Side-chain edits in a minibinder against a rubrerythrin diiron-binding protein

The target is a rubrerythrin diiron-binding domain-containing protein from Anaerocolumna.

Target sequence: MKNTITDLLHKLLDLGYYLEKFYRHFRDNQDFALKNTAAILASEERKHIEIYRNIVKEVETKEEYPIEDELMGYVNYLLINMKQSLNNYGIITPGQLIAKAIDNENKQIFLLSQIIEMSSTAALPPYFHEILTFLLKEENNQLANLLPFNKLV

Starting binder sequence: MAFFELLAYVESSDLSEEELEEIEEEFEEILEEFIEEYEEGDSSDFPAIIEEYSKSFAELLAEYKRR

Here is the predicted structure of the unmutated complex.
């Protein structure tokens, strides 16, 4: 059984749910500064999730295309590492949470860049390249939205 | 960024319990408006939205730094 473009996009969407859940945990904190910082970060991830959900819905109407095992394996490797990093016990300040969010965003940008690079040698439909390029642009926009929150620390 | 300056001020200030409740409520109102506009905005609007609400947080901070 072969993984498909749809399977890959579902994995990227799933990461968004993990990130939103991670930030939402800090919203339950009694610390005024930390919970309000987390509210901003959770909101960013909800926009991320909506973008990916709409793309998955669109792609599910299309003919399925297999993804090479090497590409999917590397994607899984990167995703596992990112999810494991979300168990960090050292975040106790808003600045630390923002720094973690920027790190998460940089890792998502790296992941998409690697998918683009590795998929350029495969016979994949042009719409997949268009989707990846769009998603990379959106992740860079999300990073840019976070940087002002970091520059004062 | 005025957001973090305001959070630090709330944590370290000599404000009364009543003043703390007031500044926290005002902060959360600004934040709710920011989040609503941020979530509904286009990516091209984000720099302007961020600048607008940074100014709002700065104004709130200035209001309470007077003694």
């Amino acid at each position: 059984m072969k993984n498909t473009i749809t399977d890959l996009l579902h994995k990227l969407l799933d990461l968004g749910y993990y990130l939103e859940k991670f930030y939402r945990h800090f919203r339950d904190n009694q610390d005024f500064a930390l919970k309000n910082t987390a509210a901003i970060l959770a909101s960013e991830e909800r926009k991320h999730i909506e973008i990916y959900r709409n793309i998955v819905k669109e792609v599910e109407t299309k003919e399925e295309y297999p993804i090479e095992d090497e590409l999917m394996g590397y994607v899984n490797y990167l995703l596992i590492n990112m999810k494991q990093s979300l168990n960090n016990y050292g975040i106790i300040t808003p600045g630390q949470l923002i720094a973690k969010a920027i790190d998460n965003e940089n890792k998502q940008i790296f992941l998409l860049s690697q998918i683009i690079e590795m998929s350029s040698t495969a016979a994949l439909p042009p719409y997949f390249h268009e989707i990846l390029t769009f998603l990379l642009k959106e992740e860079n926009n999300q990073l840019a939205n976070l940087l002002p929150f970091n520059k004062l620390v | 960024m005025a957001f973090f300056e305001l959070l630090a001020y709330v944590e370290s200030s000599d404000l009364s319990e009543e003043e703390l409740e007031e500044i926290e409520e005002e902060f959360e109102e600004i934040l709710e408006e920011f989040i609503e506009e941020y979530e509904e905005g286009d990516s091209s609007d984000f720099p302007a939205i961020i600048e607008e609400y940074s100014k709002s947080f700065a104004e709130l901070l200035a209001e309470y730094k007077r003694r």

All structures and effects on binding described here are computed predictions rather than measurements.

The first candidate combines A2N, in the binder's opening loop, with A8F, in helix 1, and is predicted to bind more tightly. Neither alanine has a steady contact, whereas N2 rests against target F149, which binder M1 and F3 release, and F8 grazes target A33 and V153. The larger side chains may cover more of the target, though neither can be credited alone. This candidate becomes the running best.

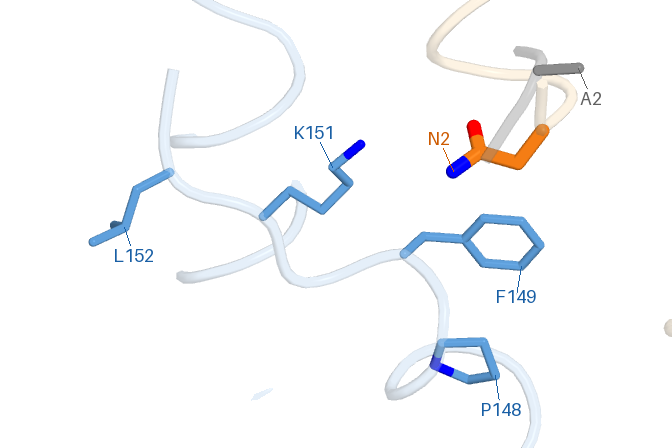
A2N is shown with the old side chain in gray, the new one in orange, and target P148, F149, K151 and L152 in blue. In every panel, a dashed line is a polar contact in that particular model; the text follows the consensus of the predictions, so the two can differ.

With F4W in helix 1 and E39A in helix 2, predicted affinity is far lower. Binder F4 normally sits among target T37, I40, I98 and F149, while E39 forms a hydrogen bond with target S43 and a salt bridge with target R46. The candidate cannot be placed reliably on the target. Tryptophan may overfill the pocket, and alanine cannot make either polar bond, so either edit could be responsible.

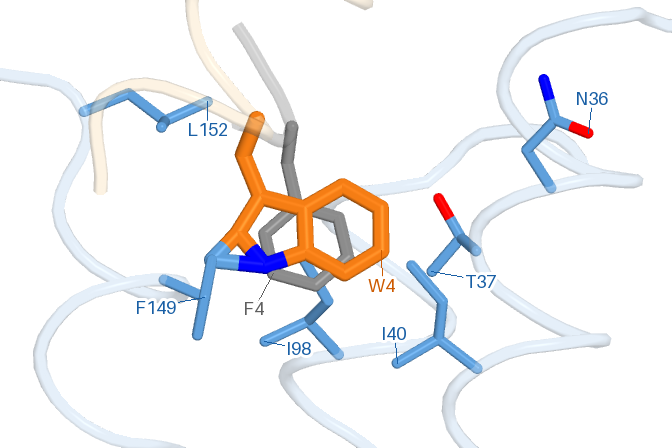
F4W is shown among target N36, T37, I40, I98, F149 and L152.

P47K, in helix 3, leaves predicted affinity about the same. The proline only brushes target N145 and the lysine finds no steady partner, suggesting that this position contributes little. Proline is retained.

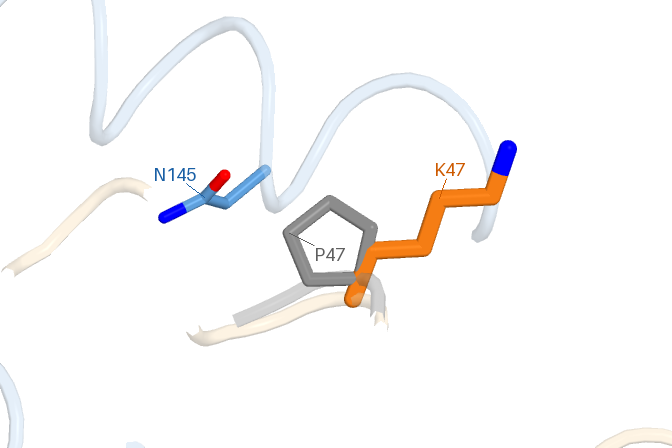
Binder P47K appears beside target N145.

The helix 2 edit F27W is expected to hurt binding. Both aromatic side chains lie against target F32, so the larger ring gains no new partner. It may fit less comfortably, but the contacts do not explain the loss.

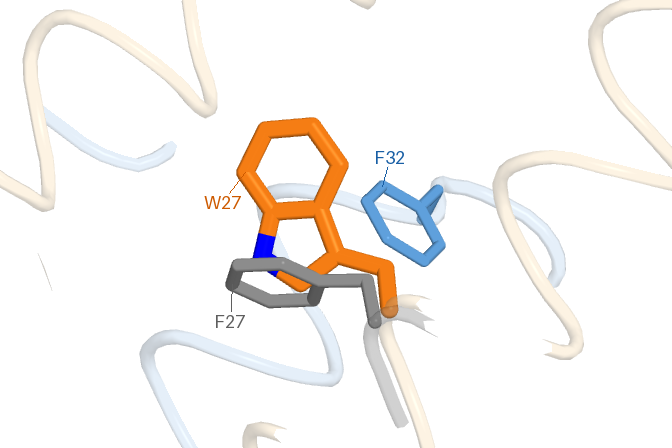
F27W is drawn with target F32.

A candidate carrying E24V in helix 2 and I50F in helix 3 is predicted to bind more weakly. In the running best, E24 touches target F32 and I50 touches target F149, but the new complex is too uncertain to read. Valine's lower helix propensity or crowding by the added ring could each contribute.

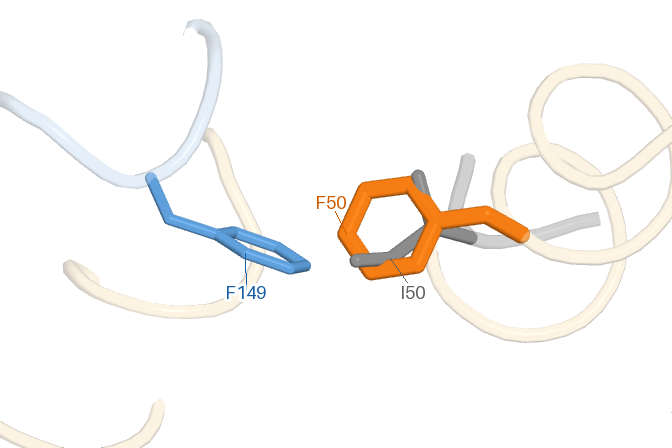
I50F is shown next to target F149.

Together, the helix 1 edits E5R and E11D lower predicted affinity sharply. Binder E5 has no steady contact at this stage, while E11 hydrogen-bonds to the backbone of target A33 despite the like charge of target D31 nearby. No dependable binding geometry emerges for the candidate. The shorter aspartate might lose that bond while keeping the repulsion, although the charge reversal at position 5 could also matter.

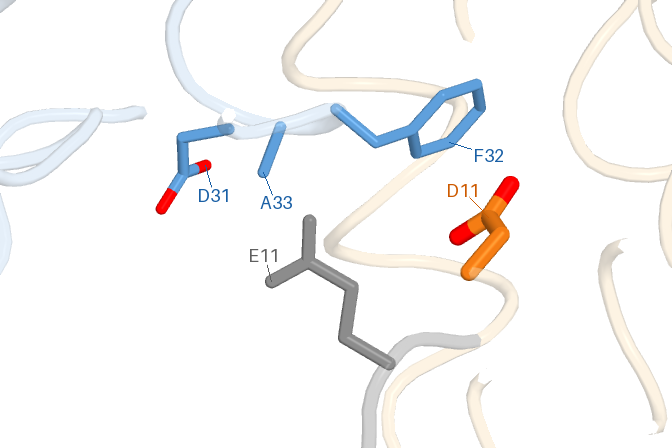
E11D, overlaid on the earlier design's pose, is shown with target D31, F32 and A33.

F27L makes little difference to predicted affinity and is not carried forward. Leucine keeps the contact with target F32, and the salt bridge to target K35 passes from binder E28 to E24. A moderately sized hydrophobic side chain thus seems sufficient at position 27, with no need for a ring.

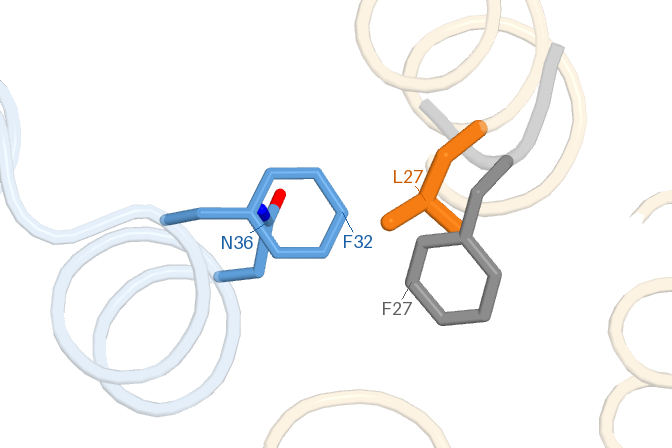
F27L appears with target F32 and N36.

D42I, in the loop between helices 2 and 3, is predicted to weaken binding. The aspartate lightly touches target K47, whereas isoleucine has no steady partner. Backbone hydrogen bonds from binder G41 to target K47 and from binder S43 to target N145 also disappear. Aspartate often stabilizes turns and helix starts, so it may hold this loop in a shape that allows those bonds.

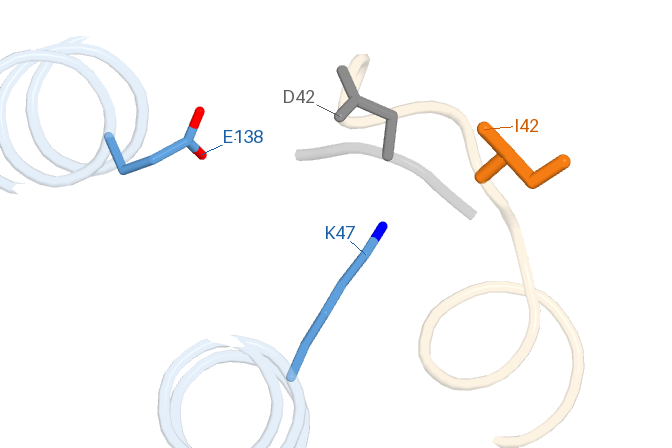
D42I is shown near target K47 and E138.

Pairing L7K in helix 1 with Y38L in helix 2 is expected to hurt binding greatly. Binder L7 lies across target F32, A33 and N36, and Y38 leans on target E44 and K47, with a backbone hydrogen bond to K47 and another hydrogen bond to target Q142. The candidate's placement is unresolved. Burying a charge and losing tyrosine's reach and hydroxyl are both plausible costs, which this pair cannot separate.

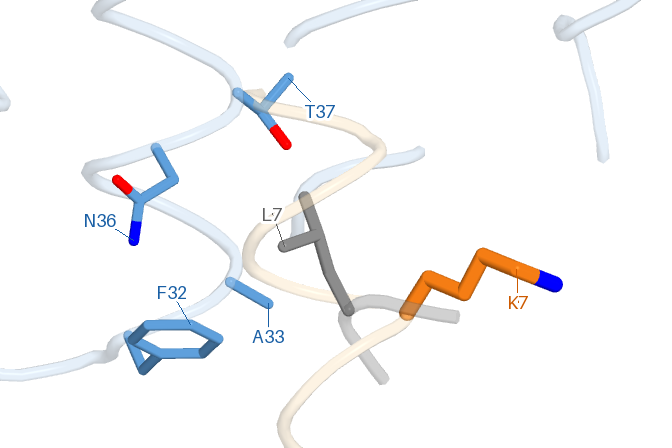
L7K, overlaid on the earlier design's pose, is drawn with target F32, A33, N36 and T37.

E24K, in helix 2, is predicted to bind more tightly and becomes the running best. Lysine contacts target F32 just as glutamate does, so the contacts leave the gain unexplained. Its longer aliphatic stem or positive charge may suit the aromatic ring better.

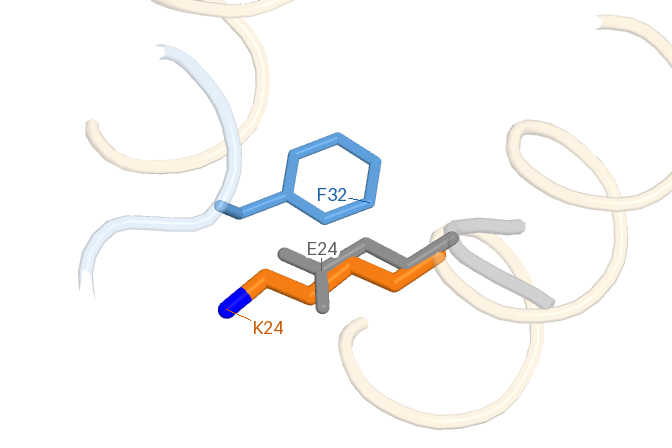
E24K is shown beside target F32.

Predicted affinity is lower with V10Y, in helix 1. Valine and tyrosine both meet target F32, and no change of partners accounts for the result. The space beside that ring may simply favor a compact side chain.

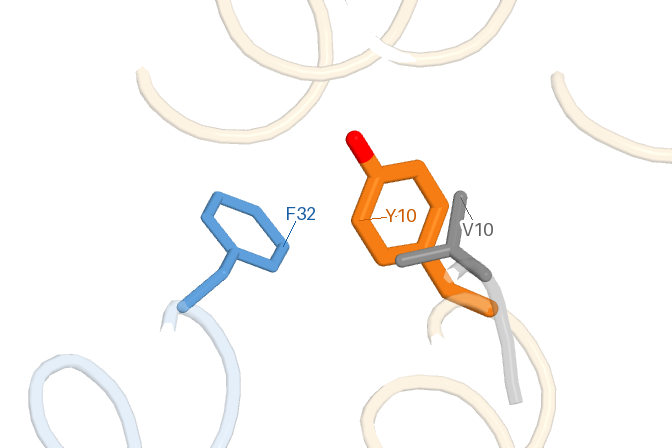
V10Y appears next to target F32.

The F4N candidate is predicted to bind far more weakly. Phenylalanine here nestles among target T37, I40, I98, F149 and L152, whereas asparagine offers only a hydrogen bond to the backbone of F149. Binder N2, E5 and L7 also let go of target F149, L152 and N36, respectively. A small polar group appears to be a poor substitute for a ring filling this largely hydrophobic pocket.

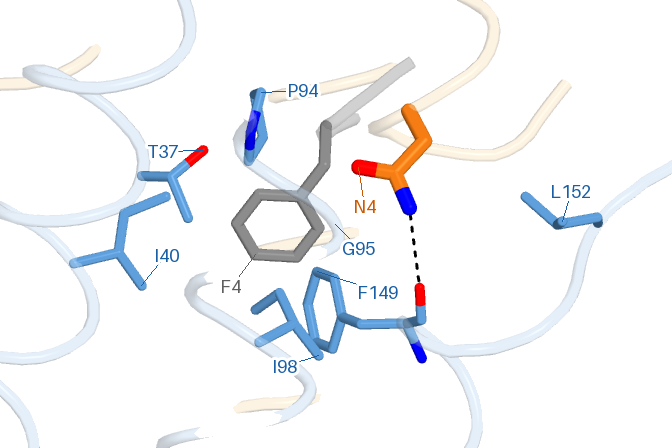
F4N is shown among target T37, I40, P94, I98, F149 and L152.

With L31V, in helix 2, predicted affinity is far higher, and this candidate becomes the running best. Valine keeps leucine's contacts with target N36 and I40, and binder I35 now reaches I40 as well. The shorter side chain may let the helix settle closer. The contacts explain so large a gain only partly, since binder E39 loses its hydrogen bond to target S43 and binder D42 approaches the like charge of target E138.

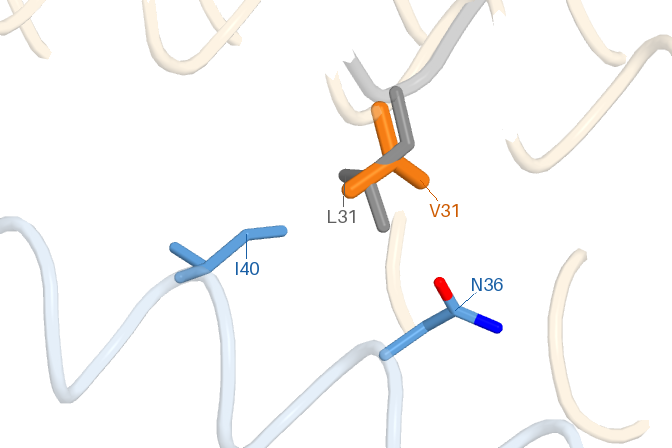
L31V is drawn with target N36 and I40.

E5W in helix 1 and E28N in helix 2 are together expected to hurt binding. Binder E5 by now rests on target L152, but tryptophan only skims L152 and V153. At position 28, contact with target F32 and a salt bridge to target K35 give way to a hydrogen bond with target N36. Binder F8 also leaves target A33 and P94. The lost charge pair and looser packing may both contribute.

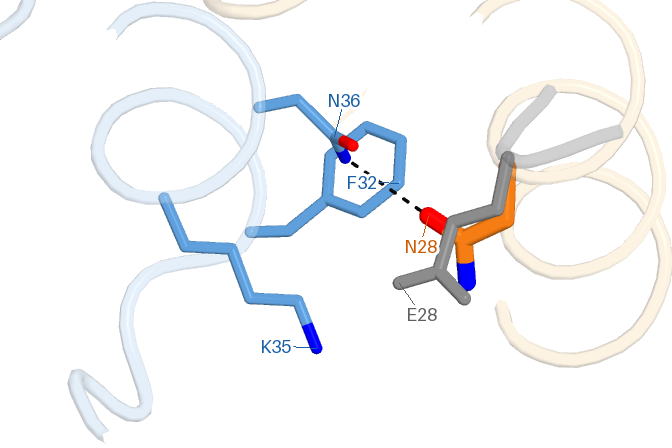
E28N is shown with target F32, K35 and N36.

Combining F4I with S44A, in helix 3, gives much lower predicted affinity. Isoleucine touches target F149 and L152 but misses T37, I40 and I98, which the phenylalanine reaches. Binder F8, V10 and V31 lose contacts too. Neither serine nor alanine at binder position 44 steadily contacts the target, which points tentatively to position 4.

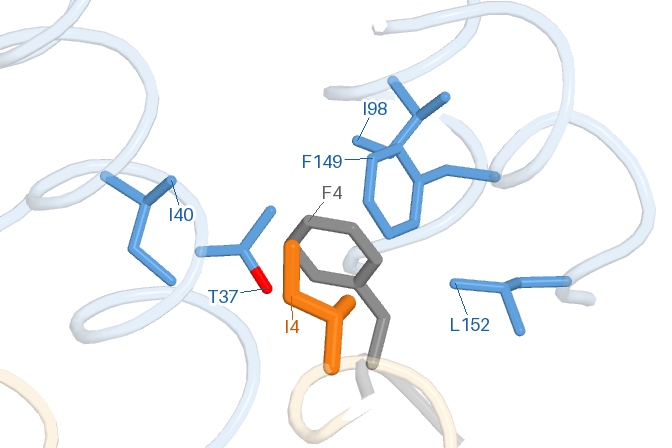
F4I appears among target T37, I40, I98, F149 and L152.

F4I alone is also predicted to bind far more weakly, so the loss does not require S44A. Isoleucine again reaches only target F149 and L152, while binder F8 parts from target A33 and V153, and binder V31 from target I40. Hydrophobicity seems insufficient without phenylalanine's length and flat shape.

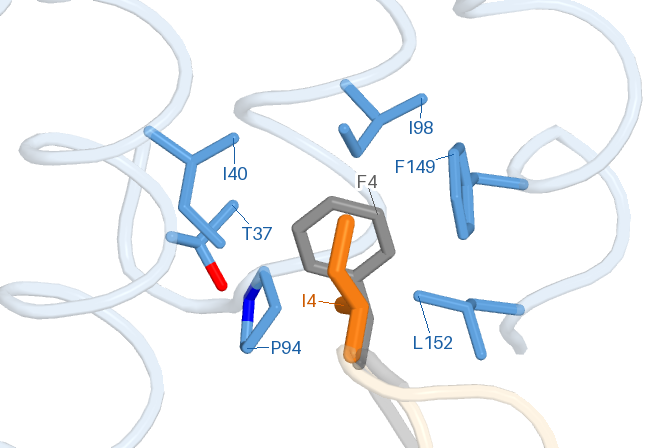
F4I is drawn with target T37, I40, P94, I98, F149 and L152.

E21A, in helix 2, leaves predicted affinity essentially unchanged and is not kept. Neither side chain has a steady contact with the target, and although binder V31 slips away from target I40, that shift has no evident cost here.

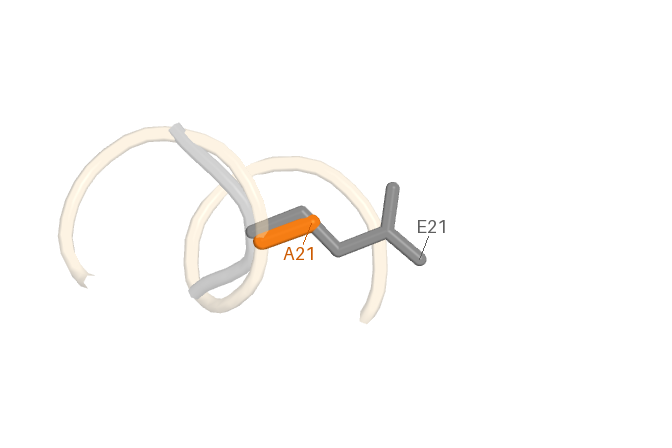
E21A is shown with no target residue close enough to draw.

V10A is expected to hurt binding severely. Alanine loses valine's contact with target F32, and binder F8 comes away from target A33, P94 and V153. Binder E11 gains contact with target F32 and a hydrogen bond to its backbone, but also nears the like charge of target D31. Valine may act as a spacer that seats helix 1, with alanine too small and tyrosine too large.

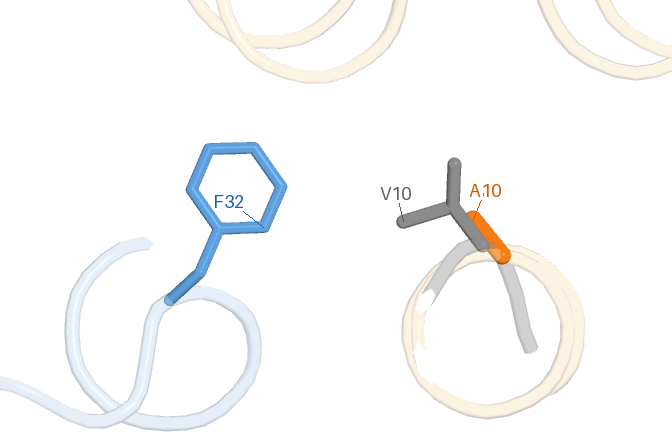
V10A is shown beside target F32.

The best design overall is therefore the L31V candidate, which also carries A2N, A8F and E24K. It has a confidently modelled interface and is predicted to bind far more tightly than the starting design.

Final binder sequence: MNFFELLFYVESSDLSEEELEEIKEEFEEIVEEFIEEYEEGDSSDFPAIIEEYSKSFAELLAEYKRR

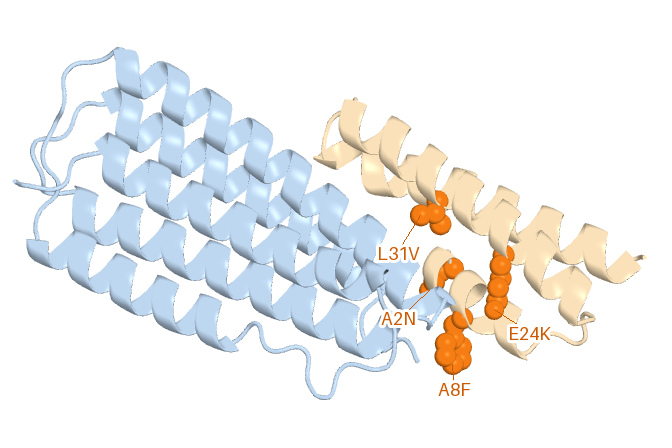
The whole final complex is shown with the target in pale blue, the binder in pale orange, and side chains that differ from the start as orange spheres.

Against this target, the predictions favor hydrophobic side chains of closely matched size. Binder position 4 prefers phenylalanine in the pocket formed by target T37, I40, I98 and F149. Around target F32, they favor valine at binder position 10, lysine at 24, and phenylalanine or leucine at 27. Over target N36 and I40, valine at 31 is strongly preferred to leucine. Binder N2 and F8 are favored as a pair, extending the interface across target F149, A33, P94 and V153.

The predictions also support keeping binder D42 in the loop that hydrogen-bonds to the target. On the weaker evidence of paired edits, they favor retaining hydrophobic L7, the long aromatic Y38, and the glutamates at 28 and 39 that meet target K35 and R46. They argue against asparagine or isoleucine at binder position 4, alanine or tyrosine at 10, tryptophan at 27 and isoleucine at 42, while positions 21 and 47 appear indifferent to the edits tried.